Biochemist: The target is a homing endonuclease LAGLIDADG domain-containing protein from a Chloroflexota bacterium.

Target sequence: MASSAVDVSAVGTSLWPWLTERRRRQFEAAVGAICPFELDVDEDDSKWWAAGLFDAEGSVSLSSHRTHQGYFIGEAAVTQGSPGGLPTELTRFQEAIGGAGRIYGPFVQKAARLSIYRWKAHRLQDLCALAGVLRPRLSATKGERLDGALAVLSAQPRLPRGNPAWGAYKTHCINGHEYATARIRRYVSRGANTPARDSHQCLECMRERARARRWRIGDGAEDRPG

Starting minibinder: SNRGEVMALVGLAAGRAARTAADLELVVARFENPDFVPDISLTVRTERDADGRPVRVVSARVVDVRDADGRPLPDVDVSEEIVYYPADAARRR

The two are predicted to dock like this:
């Protein structure tokens, strides 16, 4: 083990492109020198780096659509905090997977000293792009979760774009009442200057709104006229 | 996060080991500087399948020796056994 100082220098050089700015400053302070380092980033290194980051901090979720039984929504996400501006980790991650997905933020939290940023992918196309790059490099646990989500999303029916076809597959109201069992009131929409359109209203939702209005009125201290 | 940064470096090391078909040992020595938090001791041991792809990458260690006030903390071992099964996609063909 007589080569610790040489080993530190070699590892520092090899890892420099992948260190955060904070870690770079810490390393320079400890070594007492500025690392004169401009390496071309290997594309394969980028993909393995991104897979490691996703293994640790990535999430894959699959949720049932509220109003369309049997239709699922998928999401993959990576969240990072930053003291100032878009975190390099997220742009590096996004580049590694071919630019797929979108980065959202900043989200300012009243107690946080950092802004929060999230890379997200919702569309099947973006999730497939993510998997095409990362799946061969992910751990078994994360990889199986991604596989499971994609299997569900790719097997589900492709619904036509447009309001009428989407509405025809609706099985629940926005508040979760099942149309097969809930009473549905049909009514003509108001648009005095437009053709009448059939509309549907869940009577259970109407009942709940009427109850909620009664509770507010009965709680006069909370009722504000403004 | 520290864990996310370490695991990204472990992934990088696994990829380099897979390309060379050799074990890779990367060591970041602990720095004895009171203004510096020593970060990473990375040792990568790789088991491979018949095609040379990594199926197991063993361990990294983060040495986080100081808190925000500069007091020493116990070393944090984030050694994880990472199991890669990239062949699952190929089998589904």
């Amino acid at each position: 083990m007589a080569s610790s100082a040489v080993d530190v220098s070699a590892v520092g050089t090899s890892l420099w492109p992948w260190l955060t700015e904070r870690r770079r400053r810490q390393f320079e302070a400890a070594v007492g020198a500025i690392c004169p380092f401009e390496l071309d980033v290997d594309e394969d290194d980028s993909k393995w780096w991104a897979a490691g980051l996703f293994d640790a901090e990535g999430s894959v979720s699959l949720s049932s659509h509220r109003t369309h039984q049997g239709y699922f929504i998928g999401e993959a996400a990576v969240t990072q905090g930053s003291p100032g501006g878009l975190p390099t980790e997220l742009t590096r991650f996004q580049e590694a997977i071919g630019g797929a997905g979108r980065i959202y933020g900043p989200f300012v939290q009243k107690a946080a000293r950092l802004s929060i940023y999230r890379w997200k992918a919702h569309r099947l196309q973006d999730l497939c792009a993510l998997a095409g790059v990362l799946r061969p490099r992910l751990s078994a646990t994360k990889g199986e979760r991604l596989d499971g989500a994609l299997a569900v999303l790719s097997a589900q029916p492709r619904l036509p774009r447009g309001n009428p076809a989407w509405g025809a597959y609706k099985t629940h109201c926005i508040n979760g009442h099942e149309y097969a069992t809930a009473r549905i009131r049909r009514y003509v929409s108001r648009g005095a200057n437009t053709p009448a359109r059939d509309s549907h209203q869940c009577l259970e939702c109407m009942r709940e709104r009427a109850r909620a209005r009664r509770w507010r009125i009965g709680d006069g201290a909370e009722d504000r006229p403004g | 996060s520290n864990r996310g940064e370490v695991m990204a470096l472990v992934g990088l090391a696994a990829g380099r080991a897979a390309r060379t078909a050799a074990d890779l040992e990367l060591v970041v020595a602990r720095f004895e500087n009171p203004d510096f938090v020593p970060d990473i001791s990375l040792t990568v041991r790789t088991e491979r399948d018949a095609d040379g792809r990594p199926v197991r990458v063993v361990s990294a260690r983060v040495v986080d020796v100081r808190d925000a006030d500069g007091r020493p903390l116990p070393d944090v071992d984030v050694s994880e056994e990472i199991v890669y099964y990239p062949a699952d996609a190929a089998r589904r063909r």

All structures and binding outcomes here are computed, not measured.

Is the mutant with M to K at position 7, L to Q at 9 and D to S at 39 a better binder than the starting design?

Structural biologist: No, it's predicted to be poorer. In the binder's first helix, M7 rests against target A56 and L9 grazes target W18, while binder D39 has no steady partner. The mutant can't be placed reliably. Making two hydrophobic side chains polar may be the cost, but the mutations aren't separated. The start remains our working design.

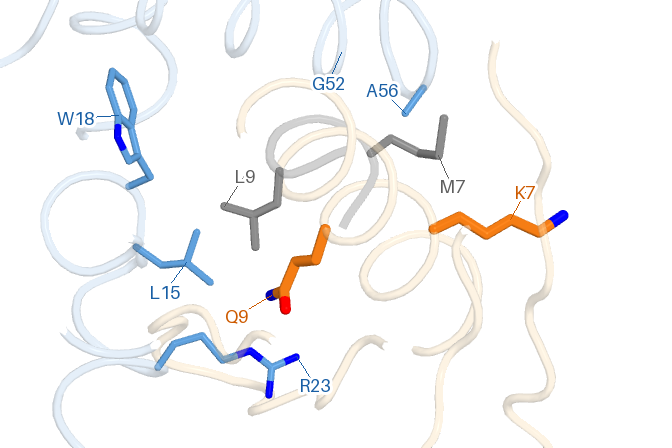
M to K at 7 and L to Q at 9, with old side chains gray, new ones orange and target residues, including W18 and A56, blue. Each close-up shows one of several predicted models, with close polar atoms joined by dashes; the text follows the consensus of the predictions, so the two can differ.

Biochemist: Is the mutant with E to F at position 5, R to I at 16 and P to G at 86 stronger?

Structural biologist: No, its predicted binding is far weaker, with no dependable pose. Binder E5 forms a salt bridge with target R23, binder R16 forms one with target D45, and binder P86 brushes target P136. Hydrophobic replacements can't make either bridge, which plausibly explains the drop.

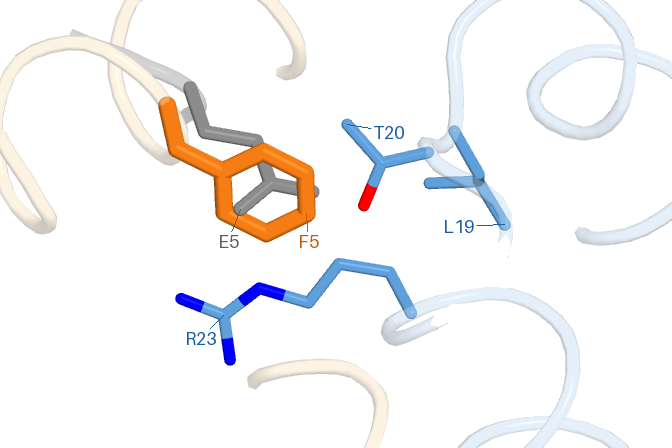
E to F at 5, near target L19, T20 and R23.

Biochemist: Would ordering just E to Q at position 5 give me a better binder?

Structural biologist: No, expect a worse one. Binder E5 lies against target T20 and R23, and the mutant's placement is uncertain. Glutamine keeps roughly the same shape without the charge, suggesting that the bridge to R23 matters.

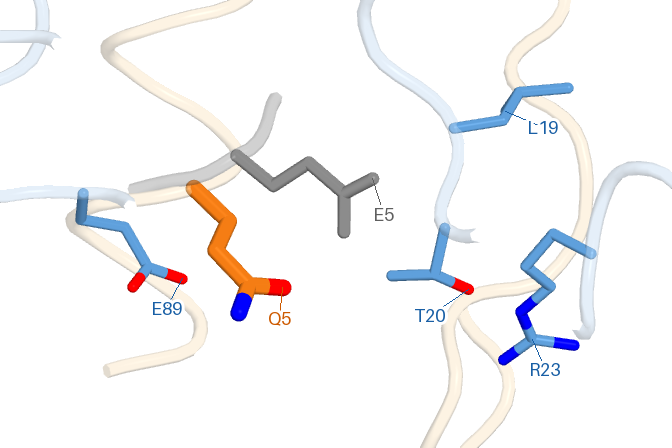
E to Q at 5, near target T20, R23 and E89.

Biochemist: Is the version with V to E at position 28 a better binder?

Structural biologist: Yes, it's predicted to be better, and becomes the working design. Binder V28, on the first strand, only skims target L15. The glutamate finds no lasting partner and the pose shifts, so the contacts don't explain the gain.

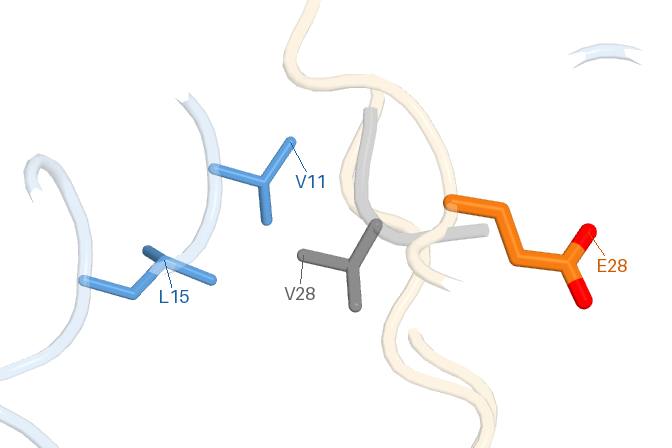
V to E at 28, near target V11 and L15.

Biochemist: Do E to R at position 5, A to D at 22 and L to D at 24 strengthen binding?

Structural biologist: Yes, predicted binding is far stronger, and all three carry forward. Binder position 5 trades target T20 and R23 for packing and a salt bridge with target E89. Loop positions 22 and 24 make no steady contact before or after. As the pose shifts, binder A87 settles against target R135, while binder S1 loses a backbone hydrogen bond to target E57, and binder L12 and R16 lose packing on target W18 and D45, respectively. Position 5 seems able to use either charge given an opposite partner, though the arginine can't take sole credit.

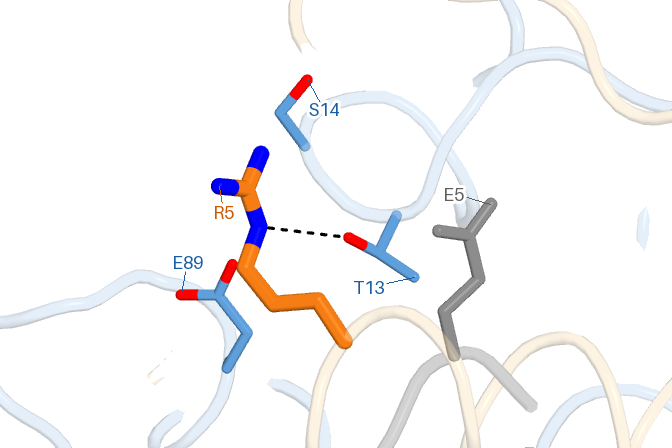
E to R at 5, near target T13, S14 and E89.

Biochemist: Would ordering A to G at position 87 improve on what I have now?

Structural biologist: No, expect a far worse binder. This binder loop residue loses its contact with target R135, and the pose moves. Glycine removes a methyl group and loosens the backbone, and either could contribute.

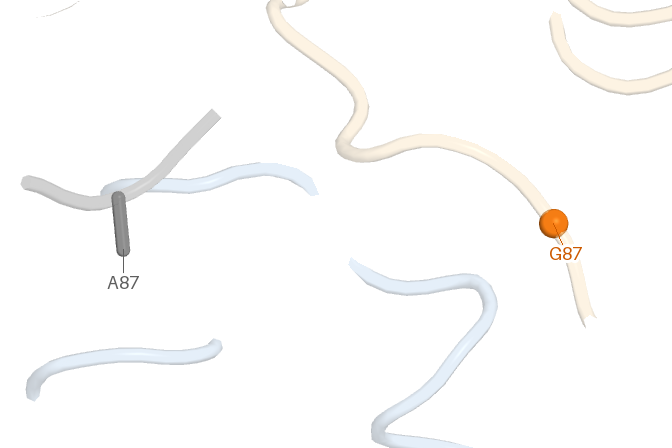
A to G at binder position 87.

Biochemist: Is the mutant with G to D at position 4, E to Y at 25 and F to I at 31 better?

Structural biologist: No, it's modelled as far poorer, and its placement is unresolved. In the working design, binder G4 makes a backbone hydrogen bond to target E57, binder E25 grazes target S3 to A5, and binder F31 leans on target A10. Aspartate would put bulk and negative charge beside E57, a plausible problem, though the other mutations may share the blame.

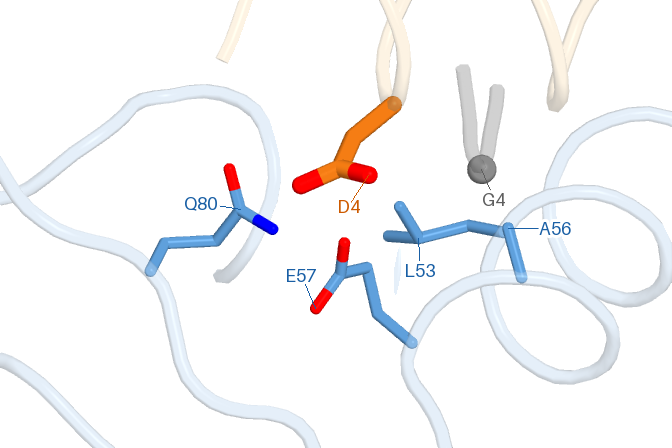
G to D at 4, near target L53, A56, E57 and Q80.

Biochemist: Is binding stronger with R to Q at position 19, V to T at 27 and A to P at 87?

Structural biologist: No, it's predicted to be far weaker, and no clear pose emerges. Binder R19 bridges to target D44 and D45, an acidic pair whose charge glutamine can't complement. The packing of binder V27 on target V6 and binder A87 on target R135 may suffer too.

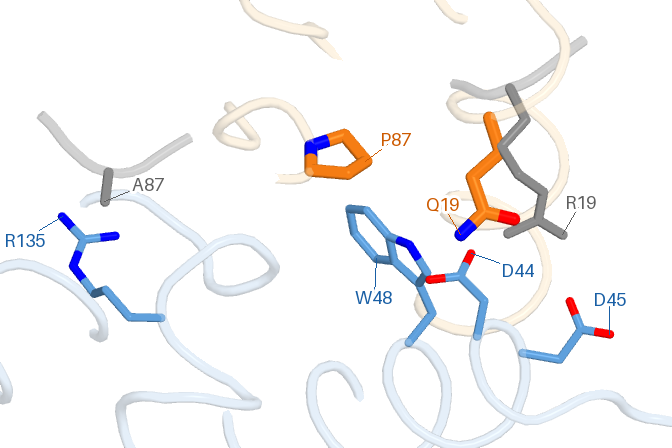
R to Q at 19 and A to P at 87, with target D44, D45, W48 and R135.

Biochemist: Would ordering L to R at position 26, V to T at 37 and Y to T at 85 get me a better binder?

Structural biologist: Yes, a better one by prediction, so this is now the working design. Binder position 85 gives up packing against target A140 for a light touch on target L138, while 26 and 37 have no stable contacts either way. The pose adjusts, and binder R19 gains packing against target D44. That may help, but no single mutation can be credited.

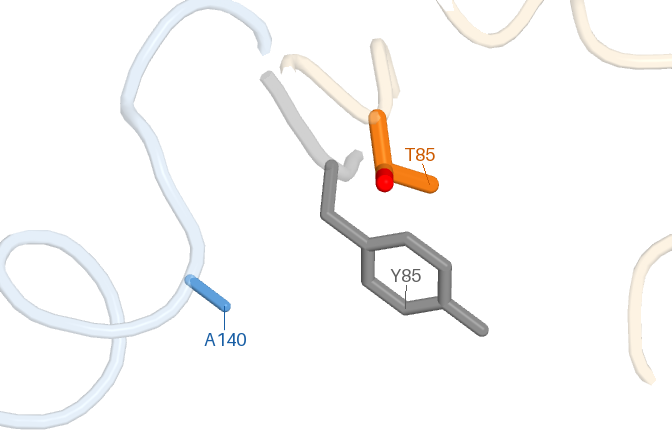
Y to T at 85, near target A140.

Biochemist: Is the version with P to V at position 38, E to P at 81 and A to L at 89 better?

Structural biologist: No, they're predicted to be on par, so the working design stays. The pose shifts, but none of these binder positions holds on to the target before or after.

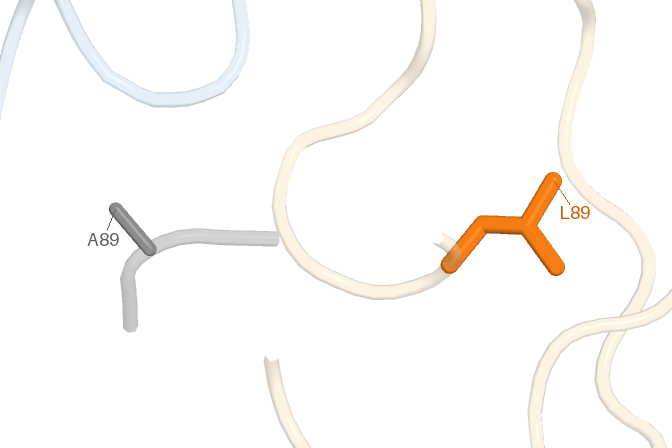
A to L at binder position 89.

Biochemist: Is the mutant with R to H at position 30 a stronger binder?

Structural biologist: No, it's expected to bind about as well, and isn't kept. Despite a shift in pose, neither side chain at this strand position steadily engages the target.

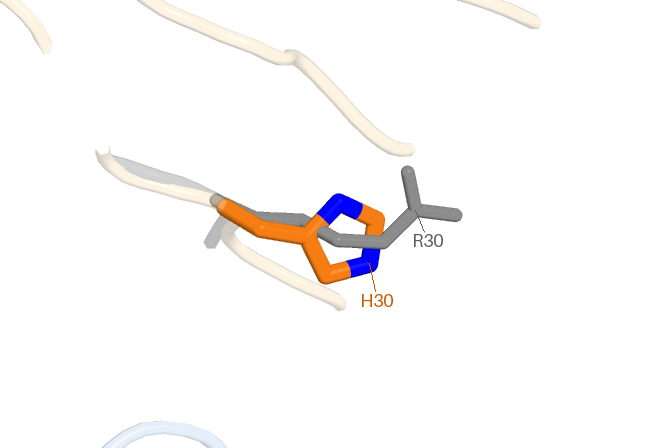
R to H at binder position 30.

Biochemist: Would I get a better binder by ordering G to S at position 4, R to Y at 16 and E to A at 32?

Structural biologist: No, expect a far worse one, with no trustworthy pose. Binder R16 hydrogen-bonds to the backbone of target D40, and both packs and pairs with target D45. Tyrosine lacks the charge for that pairing. Serine might also crowd the spot where binder G4 meets target E57, whereas binder E32 has only a glancing contact with target W18 to lose.

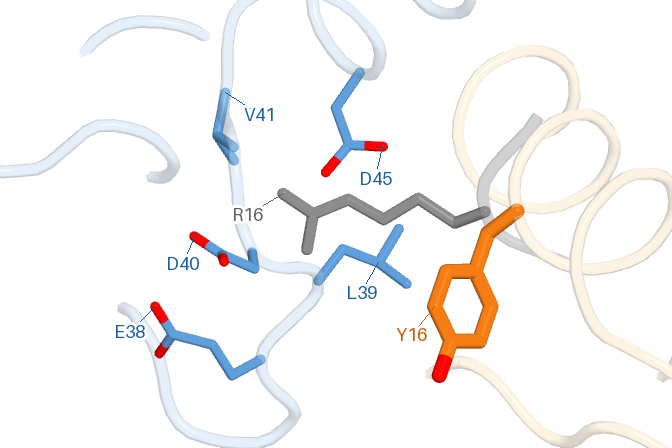
R to Y at 16, near target D40, V41 and D45.

Biochemist: Does N to H at position 2 make a better binder than the working design?

Structural biologist: No, the predictions put them level, so it isn't carried forward. Neither residue has a steady target partner here. The pose moves and binder F31 comes to rest on target L19, without evident benefit.

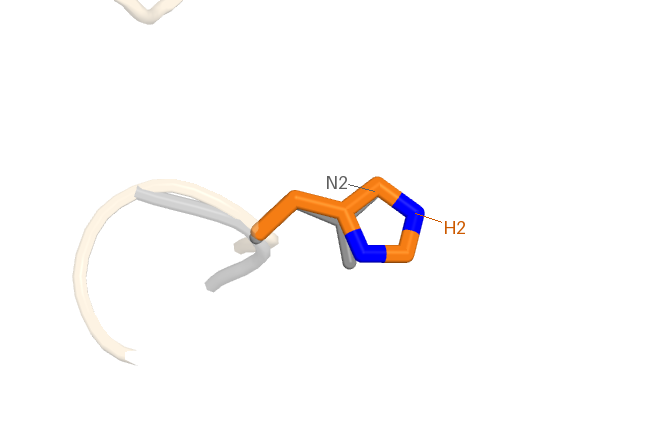
N to H at binder position 2.

Biochemist: Is the mutant with R to Y at position 19 stronger?

Structural biologist: No, computed binding is far weaker. Binder R19 lies against target D44 and bridges to both D44 and D45, while the mutant can't be positioned with confidence. As a lone mutation, this shows that position 19 matters, probably because the acidic patch favors a long, positive side chain over a neutral ring.

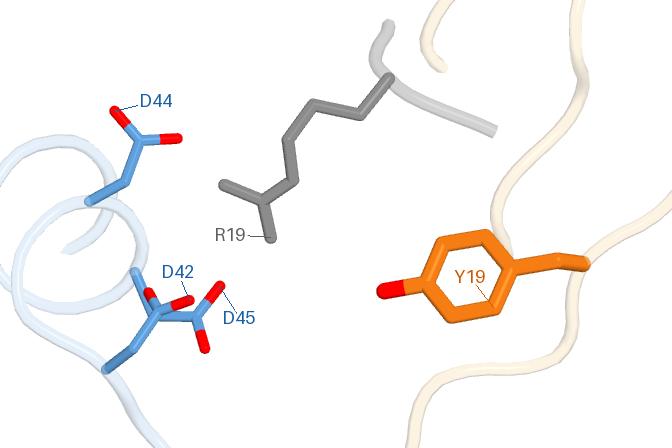
R to Y at 19, near target D42, D44 and D45.

Biochemist: Would ordering L to Q at position 12, R to K at 16 and R to E at 92 give me a better binder?

Structural biologist: No, a far worse one is predicted, in a different pose. Binder position 12 leaves target D45 and W49 for G52 and A56, and position 16 leaves target D40 and D45 for A56. Binder position 92, previously unengaged, just reaches target L86 and I103. Keeping a positive charge at 16 isn't enough here; leucine's hydrophobic packing, arginine's broader hydrogen bonding or both may be needed.

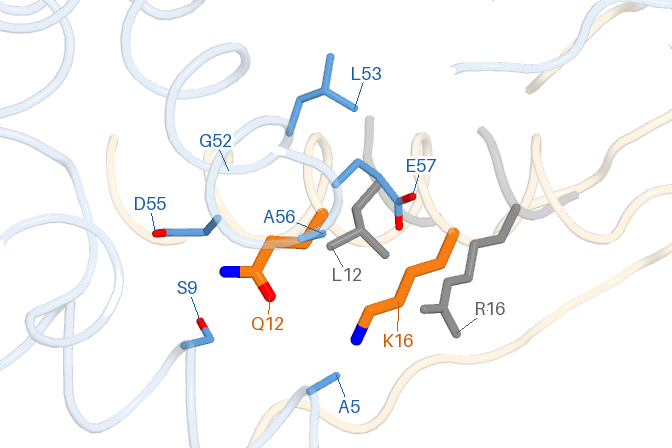
L to Q at 12 and R to K at 16, with target G52, L53 and A56.

Biochemist: Is the version with S to A at position 1, R to Y at 16 and A to V at 87 better?

Structural biologist: No, it's predicted to be far poorer. Binder position 1 loses its hydroxyl and its hydrogen bond to target E57, and binder Y16 keeps none of arginine's contacts. Binder position 87, by now only brushing target P136, moves onto target W48, and binder Y84 gains target R137. But binder L12 and R19 lose their packing on target W49 and D44, respectively. The new contacts apparently can't offset a loosened helix.

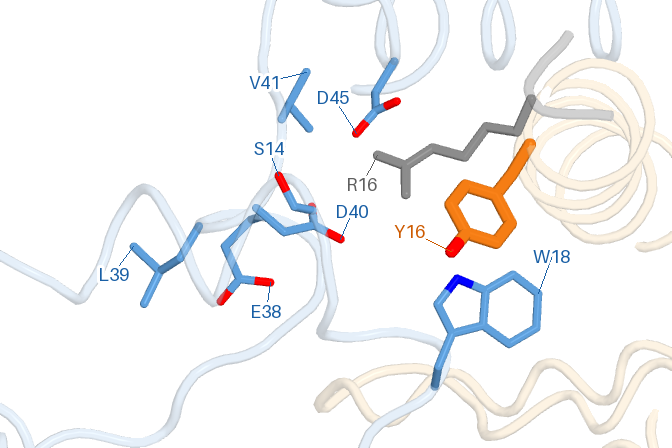
R to Y at 16, near target W18, D40 and D45.

Biochemist: Which design comes out best overall?

Structural biologist: The working design, predicted to bind far better than the start. It carries E to R at 5, A to D at 22, L to D at 24, L to R at 26, V to E at 28, V to T at 37 and Y to T at 85.

Its sequence: SNRGRVMALVGLAAGRAARTADDDERVEARFENPDFTPDISLTVRTERDADGRPVRVVSARVVDVRDADGRPLPDVDVSEEIVYTPADAARRR

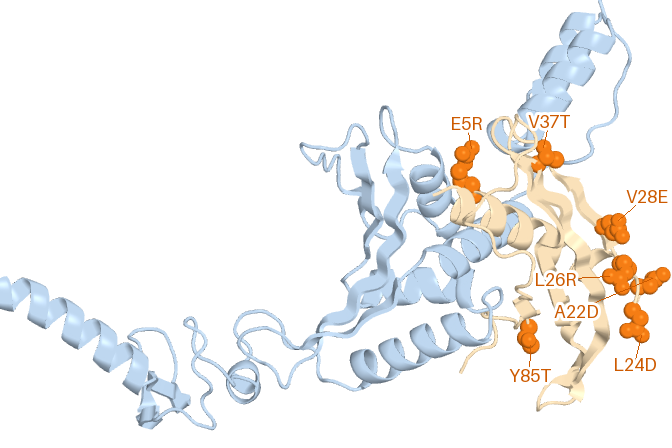
The whole final complex, with the target pale blue, the binder pale orange and side chains that differ from the start as orange spheres.

Biochemist: What does this target want from a binder?

Structural biologist: The predictions favor a first helix with arginines facing the target's acids: binder R5 at target E89, binder R16 at target D45 and the D40 backbone, and binder R19 at target D44 and D45. Between them, they favor nonpolar side chains, with binder M7, A8, L12 and A14 covering target W48, W49, L53 and A56. Binder Y84 and P86 add packing on target W48, and small binder residues, S1 and G4, hydrogen-bond to target E57. Many of these preferences rest on modelled contacts or combined mutations alone.

They also favor several polar replacements outside that core, for reasons the contacts leave unclear. They disfavor replacing the binder's R16 or R19, neutralizing position 5 or putting glycine at 87 and, less certainly, enlarging G4 or making the helix's nonpolar face polar.